The target, an MmcQ/YjbR family DNA-binding protein from Bacteroidota, has this sequence: MNLEELRQYCMSLPGVTEDVKWEDNLCFCVGGKIFTMAGLTDTGTLCFKVTPEQYSELIDSEHFISAPYLGRAKWVFMHDFNYISENELKEWIAKSYEIIKAKLTKRVLSQIERA

The starting binder is a nanobody: QVQLQESGGGLVQAGGSLRLSCKASGITLSEYTTTWYRQAPGKERELVALILTSGSTFTVDSVKGRFTISRDNVQNTVYLEMNNLKPEDTAVYYCNALRPGGRPTYWGQGTQVTVSS

Backbone model:
Amino acid sequence: MNLEELRQYCMSLPGVTEDVKWEDNLCFCVGGKIFTMAGLTDTGTLCFKVTPEQYSELIDSEHFISAPYLGRAKWVFMHDFNYISENELKEWIAKSYEIIKAKLTKRVLSQIERA
Amino acid sequence: QVQLQESGGGLVQAGGSLRLSCKASGITLSEYTTTWYRQAPGKERELVALILTSGSTFTVDSVKGRFTISRDNVQNTVYLEMNNLKPEDTAVYYCNALRPGGRPTYWGQGTQVTVSS
């Protein structure tokens, strides 16, 4: 999987927008909240949100570390998102999307579902 | 019915300039993030520059200060102004239009840029 395929997948999810933040991070948002960040300078890097249970399972594995400054918020970081299969990566991104979407107000959620 | 057509490529000597155009029909580019990608022979396709629906832009470090992306909403065209070209800029350049909300992504056919030393 490459960056353009990652972008297409993220943007295919309902209500997703993209933005560039912190100079070189391509951020994918639902309802204005980030669920995944891809590096534009260090291509192949990726951050995403997980549940506390998922965090405990993933952290200190070979491919996943605690995201800098975001570990208490249960974000994980990958140095290279090609360390796992494309299908597995899409599953983690979709799970992150659902975690963040679940935090949105009902008003925002109905706007996304209408779009 | 949707078409993105790149133009403006060609052969140029190092230090020269080109302006690429990505003209759209069937969609309105101001509703899309438009991205220029390039692919050199034997290399992976890489992002070069993008312009968000807001008009905000990003350009990768390797071309920063040399390439500028812009959009003309009247002409429904996105430009890539390329100055001080180097042999490593030699590639096929593609424009891509991506919009929020899970709608289809569109690609142009590409335009060749060749920079001789």

The site spans a helical face of the target (Glu4, Arg7, Gln8, Met11), a strand (Thr17 to Val20) and nearby loops (Glu23, Asp24, Leu40). The nanobody's CDR3 loop and framework cover the helix, CDR1 reaches helix and strand, and CDR2 meets the strand and loops. Numbering is sequential along each chain, and residues below are the binder's unless marked as the target's. All structures and outcomes here come from computation, with no experiment behind them.

What follows from changing Thr33 to Ser in CDR1? The replacement is predicted to be tolerated. Threonine rests against target Glu18, whereas serine hydrogen-bonds to it, and Leu98 loses contact with target Arg7. Gain and loss may cancel, and the starting design remains the running best.

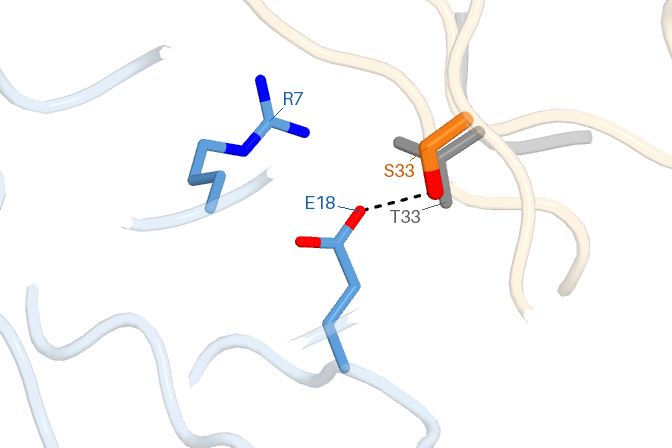
Thr33 to Ser near target Arg7 and Glu18, with the old side chain gray, the new one orange and target residues blue. In every panel, a dashed line is a polar contact in that particular model; a bond that most other predictions lack is treated as absent in the text.

How does a design with Thr33 to His, Pro100 to Leu and Gly102 to Ser fare? Computed binding goes down sharply. Beforehand, Thr33 meets target Glu18, while in CDR3 Pro100 lies against target Met11 and Thr17 and Gly102 shares a backbone hydrogen bond with that methionine. The variant has no reliable placement; larger side chains may crowd this patch.

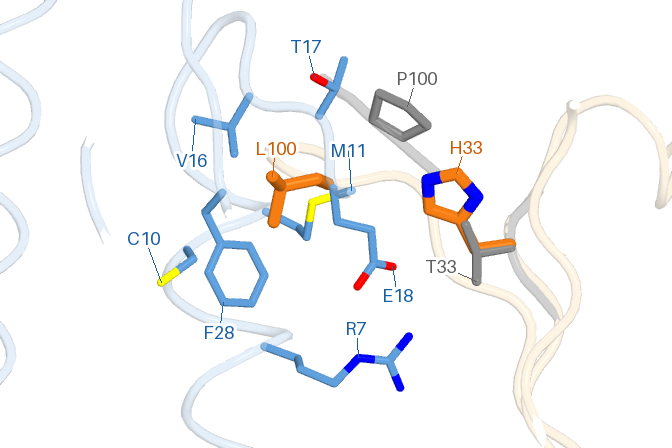
Pro100 to Leu and Thr33 to His, overlaid on the earlier pose near target Met11, Thr17 and Glu18.

What about Pro104 to Gly in CDR3? This is predicted to be damaging, and the binder's position becomes uncertain. The proline has no lasting target contact to lose, so the cost may come from a more flexible loop.

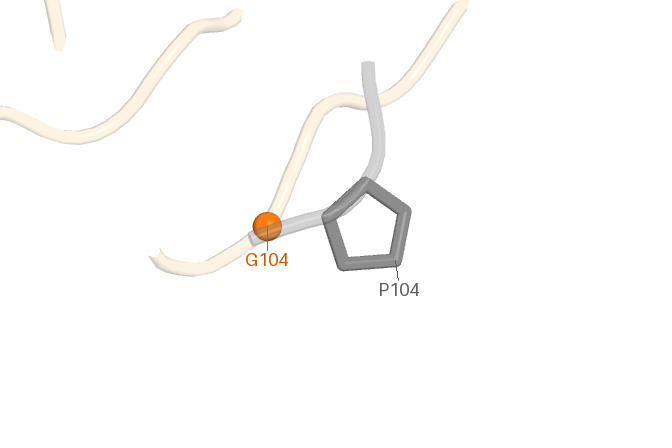
Pro104 to Gly, with no target residue close enough to draw.

What do Thr33 to Leu, Thr35 to Tyr and Thr105 to Val do together? They are predicted to be severely damaging, leaving no dependable complex. The threonines respectively touch target Glu18, hydrogen-bond to target Arg7 and touch target Gln8. Bulkier or greasier groups plausibly suit these polar partners poorly.

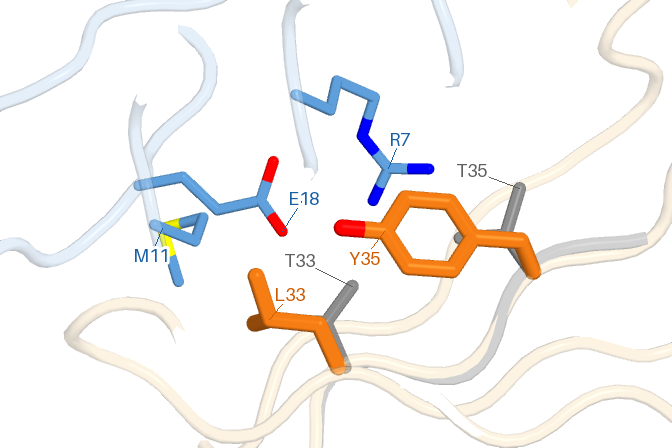
Thr33 to Leu and Thr35 to Tyr, overlaid on the earlier pose near target Arg7, Met11 and Glu18.

What happens with Leu52 to Val in CDR2, plus Asn96 to Ser and Gly102 to Gln in CDR3? Computed binding goes up, and all three enter the running best. Valine contacts target Glu18 as well as leucine's partner, target Asp19. Ser54 gains a hydrogen bond to that aspartate, and Pro100 reaches target Val16. Position 96 loses a marginal contact with target Arg7, and position 102 its backbone bond to target Met11. The shorter valine may let CDR2 settle closer, though this design cannot separate the replacements.

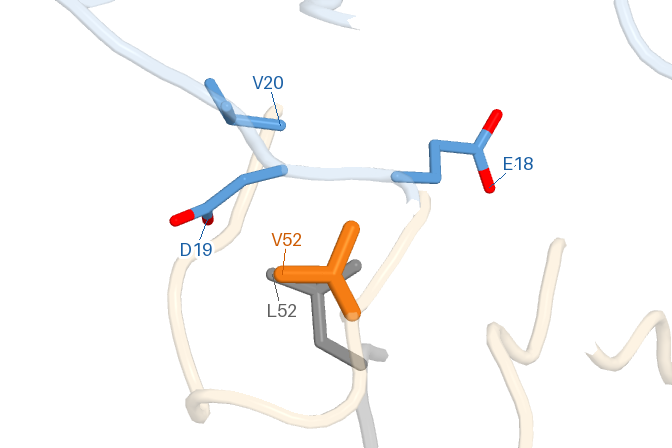
Leu52 to Val beside target Glu18, Asp19 and Val20.

How do Val52 to Lys, Phe58 to Leu and Pro100 to Ile compare? Computed binding falls steeply, with no trustworthy pose. Lysine might seem suited to valine's acidic partners, target Glu18 and Asp19, but it is much longer. The design also removes the aromatic ring lying on target Val20, Asp24 and Leu40 and the rigid proline against target Met11, so lost shape fit is a possible cause.

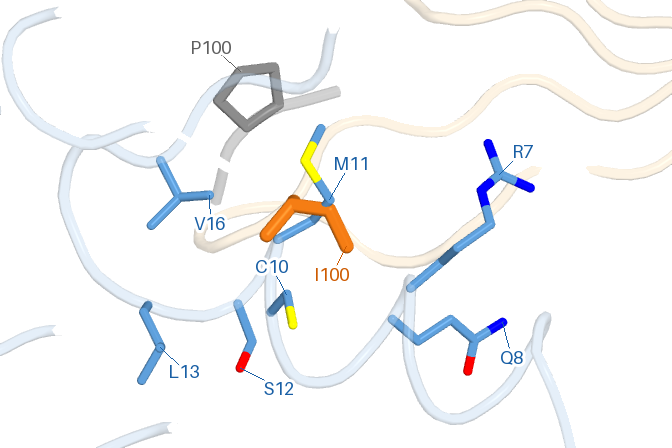
Pro100 to Ile, overlaid on the earlier pose near target Met11 and Val16.

What comes of Val52 to Tyr, Phe58 to Trp and Leu98 to Phe? The combination is predicted to be highly damaging. Each replacement enlarges a side chain already against the target, including CDR3's Leu98 on target Arg7 and Met11. Crowding may be why no clear arrangement emerges.

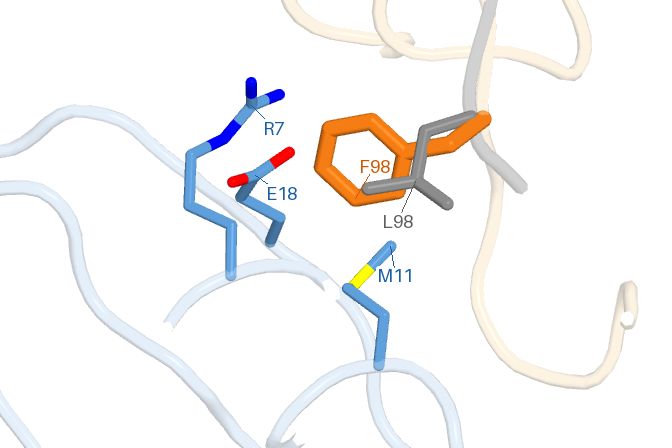
Leu98 to Phe, overlaid on the earlier pose near target Arg7, Met11 and Glu18.

And Val52 to Leu with Phe58 to Tyr and Thr105 to Ser? Computed binding goes down. Leucine adds contact with target Val20, tyrosine hydrogen-bonds to the backbone of target Leu40, and serine bonds to target Glu4 as well as Gln8. However, Arg45 loses its salt bridge to target Glu4, Ser54 its bond to target Asp19, and Pro100 its contact with target Val16. These losses apparently outweigh the gains.

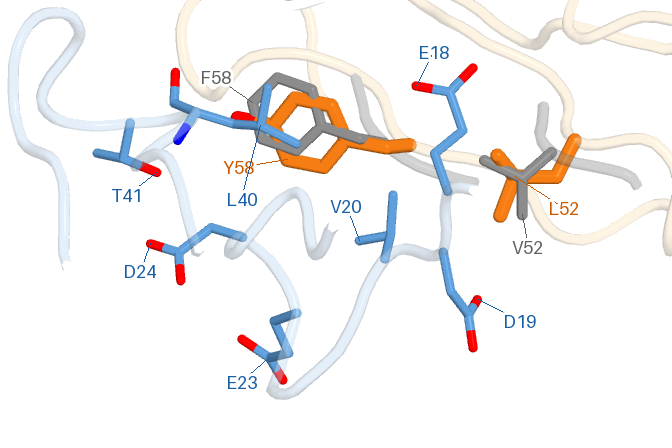
Phe58 to Tyr and Val52 to Leu among target Asp19, Val20, Asp24 and Leu40.

Where do Ser54 to Thr, Ser56 to Tyr and Leu98 to Asn lead? Computed binding drops a long way, and the binder cannot be placed with confidence. In the running best, Ser54 bonds to target Asp19 and Ser56 grazes the same strand. Tyrosine may be too large there, and asparagine probably covers target Met11 less well than leucine.

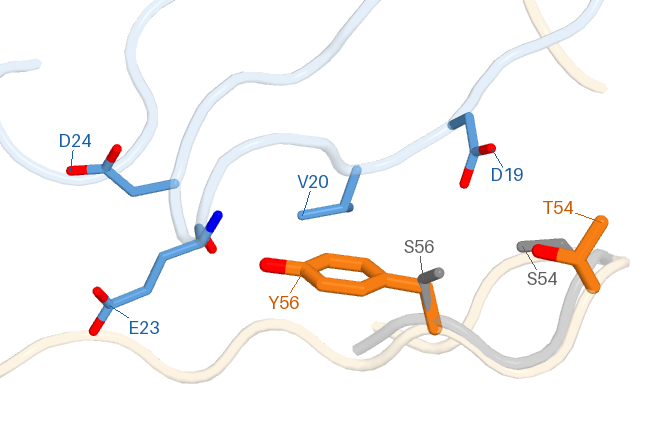
Ser56 to Tyr and Ser54 to Thr, overlaid on the earlier pose near target Asp19 and Val20.

What does Val52 to Leu do alone? It is predicted to be strongly damaging. Leucine still touches target Glu18 and Asp19, but the bond from Ser54 to that aspartate disappears, as does Pro100's contact with target Val16. This isolates valine's value and suggests that one extra carbon can shift other binder residues off their partners.

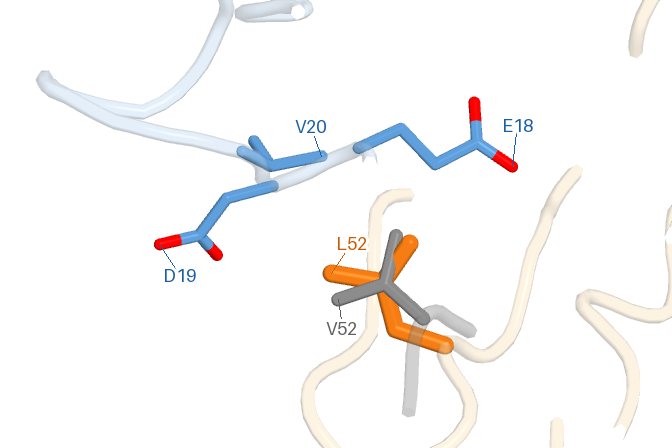
Val52 to Leu beside target Glu18, Asp19 and Val20.

How does Gly101 to Met in CDR3 turn out? Computed binding goes down. Both residues make a backbone-to-backbone hydrogen bond with target Met11, so the contacts do not explain it. Glycine may accommodate the loop's turn more easily.

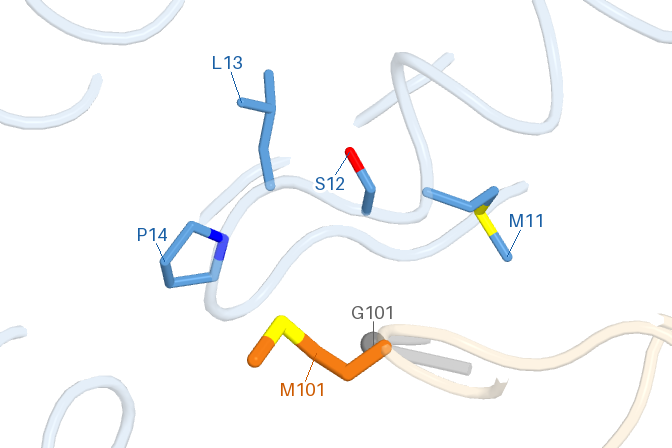
Gly101 to Met near target Met11, Ser12, Leu13 and Pro14.

What is the effect of Leu50 to Arg, Ser54 to Thr and Leu98 to Ile? The set is predicted to be very damaging and yields no settled complex. Arginine puts a long, charged chain where CDR2's leucine skims target Val20, while the other two add branching near the backbone, beside target Asp19 and Met11 respectively. Their shares of the loss are unknown.

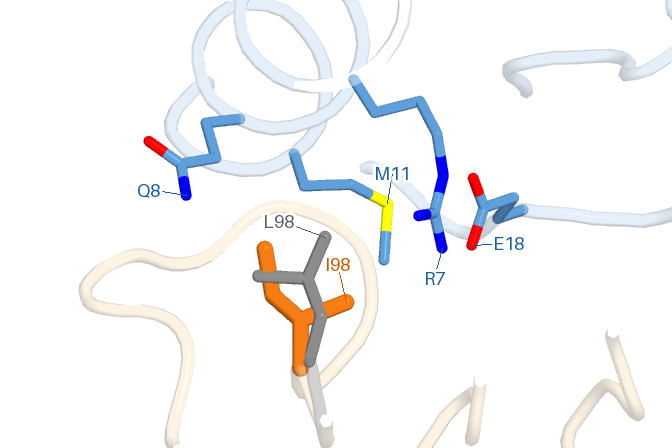
Leu98 to Ile, overlaid on the earlier pose near target Arg7 and Met11.

What if a design combines Thr35 to Val, Thr57 to Ile and Gln102 to Gly? This is predicted to be advantageous and becomes the running best. Gly102 regains its backbone bond to target Met11, and Leu50 now lies against target Leu40. Position 35 and framework Tyr37 give up hydrogen bonds to target Arg7, and Phe58 leaves target Val20. Position 57 in CDR2 only brushes target Val20 and Glu23, before and after. The restored glycine may help, but its part is not isolated.

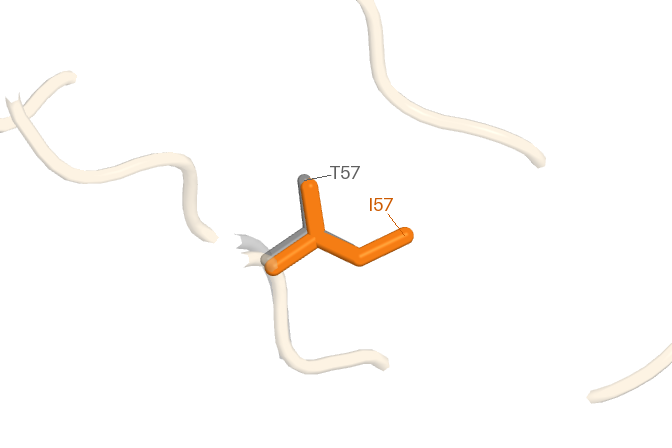
Thr57 to Ile, with no target residue close enough to draw.

How about Ser56 to Ala, Leu98 to Gln and Arg99 to Ser? Computed binding goes down, and the binder shifts. Alanine touches target Val20 but lacks the hydrogen bond Ser56 now makes to target Asp19. Glutamine trades leucine's packing against target Arg7 and Met11 for hydrogen bonds to target Arg7 and Gln8, while position 99 stays peripheral. Other contacts come and go, with Pro100 also leaving target Met11, so uncovering that hydrophobic side chain may be the cost.

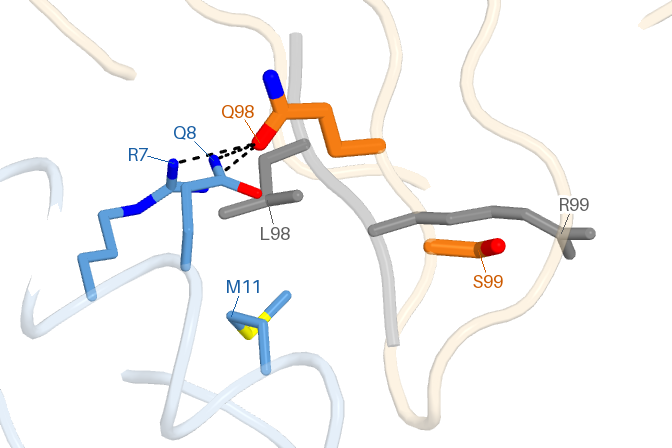
Leu98 to Gln and Arg99 to Ser near target Arg7, Gln8 and Met11.

What results from Leu98 to Glu, Arg99 to Tyr and Gly102 to Tyr? Computed binding goes far down, with no credible placement. All three original residues sit by target Met11. Glutamate could in principle pair with target Arg7, but it sacrifices leucine's nonpolar surface, and the tyrosines may distort the loop.

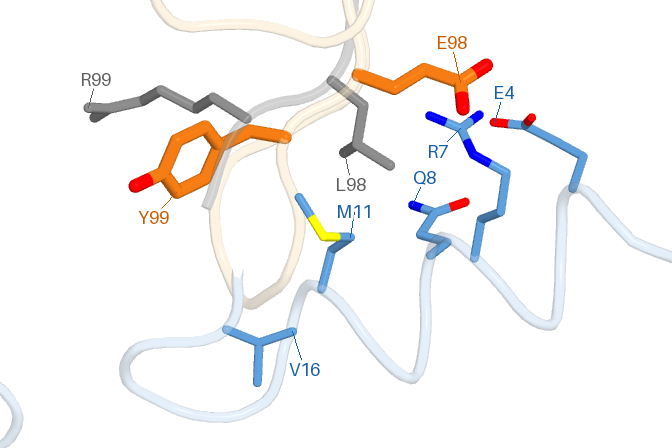
Leu98 to Glu and Arg99 to Tyr, overlaid on the earlier pose near target Arg7 and Met11.

What about Pro104 to His? Computed binding goes up, and histidine joins the running best. Like proline here, it only grazes target Gln8, but neighboring Arg103 gains a backbone hydrogen bond to that glutamine, and Phe58 returns to target Val20. The benefit looks indirect: histidine may let the loop adjust without the looseness of glycine.

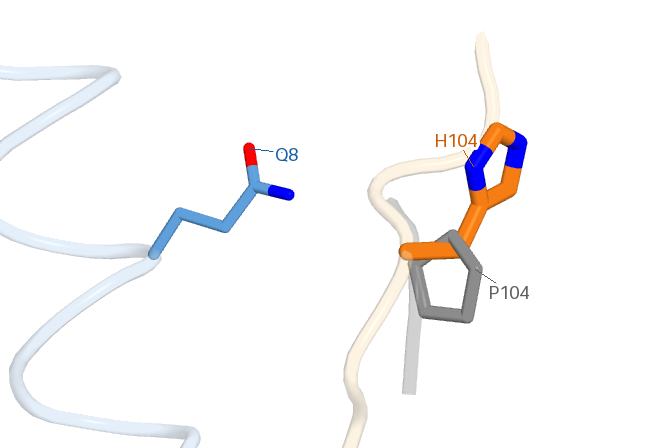
Pro104 to His beside target Gln8.

How do Thr33 to Asn, Leu98 to Tyr and Gly102 to Tyr fare? Together they are predicted to be severely damaging, and the pose is unresolved. Thr33 by now both touches and hydrogen-bonds to target Glu18, a fit asparagine may not copy. The rings may also lack room where Leu98 covers target Arg7 and Met11 and Gly102 skirts target Met11 and Ser12.

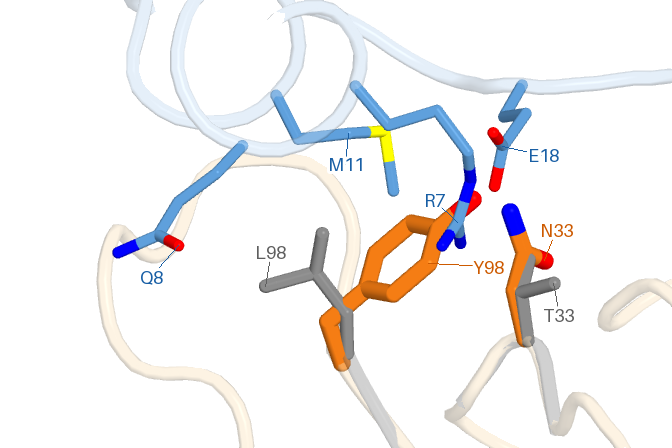
Leu98 to Tyr and Thr33 to Asn, overlaid on the earlier pose near target Arg7, Met11 and Glu18.

What does Ser54 to Thr do by itself? Computed binding is essentially unchanged, so the running best keeps serine. Threonine preserves the hydrogen bond to target Asp19 and adds some packing against it. This suggests that its companion replacements drive the losses in the earlier Thr54 designs, although the background differs.

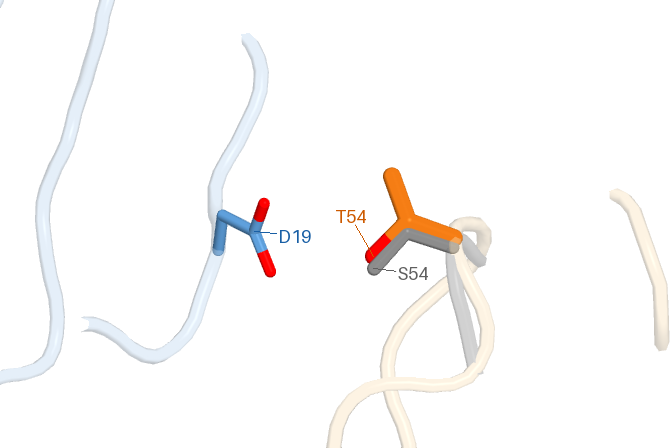
Ser54 to Thr beside target Asp19.

The best design overall carries Thr35 to Val, Leu52 to Val, Thr57 to Ile, Asn96 to Ser and Pro104 to His. Its computed binding is far above that of the start, and its interface is predicted with confidence.

Its sequence is: QVQLQESGGGLVQAGGSLRLSCKASGITLSEYTTVWYRQAPGKERELVALIVTSGSIFTVDSVKGRFTISRDNVQNTVYLEMNNLKPEDTAVYYCSALRPGGRHTYWGQGTQVTVSS

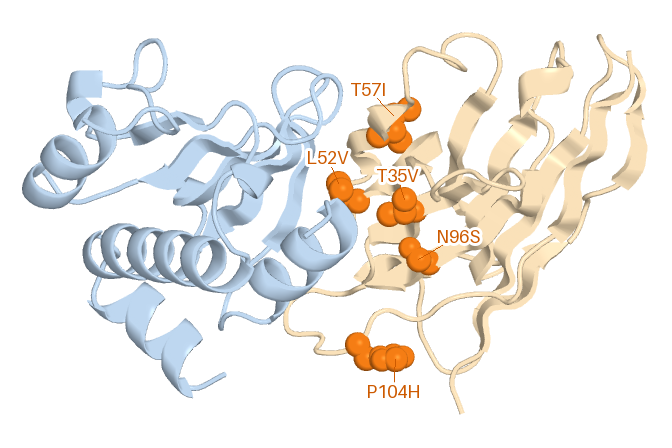
The whole final complex, with the target pale blue, the binder pale orange and side chains that differ from the start as orange spheres.

Along the target's acidic strand, the predictions favor compact side chains: a small hydroxyl residue at 33 for target Glu18, valine at 52, and hydroxyls at 54 and 56 for target Asp19. Toward the target's loops, they favor nonpolar packing, with Phe58 on target Val20, Asp24 and Leu40, and Leu50 sharing that leucine. On the helix, Leu98 and Pro100 cover target Met11, a glycine-rich turn makes a backbone bond to it, and framework Tyr37 and Trp107 rest on target Glu4. Histidine is preferred at 104, where it accompanies a backbone bond between Arg103 and target Gln8.

The predictions disfavor leucine at 52, methionine at 101 and glycine at 104, each tested alone. They also disfavor replacing Leu98 or adding bulky rings at close contacts, though that evidence comes only from combined replacements. Extra hydrogen bonds do not reliably raise computed binding when established contacts are lost in exchange.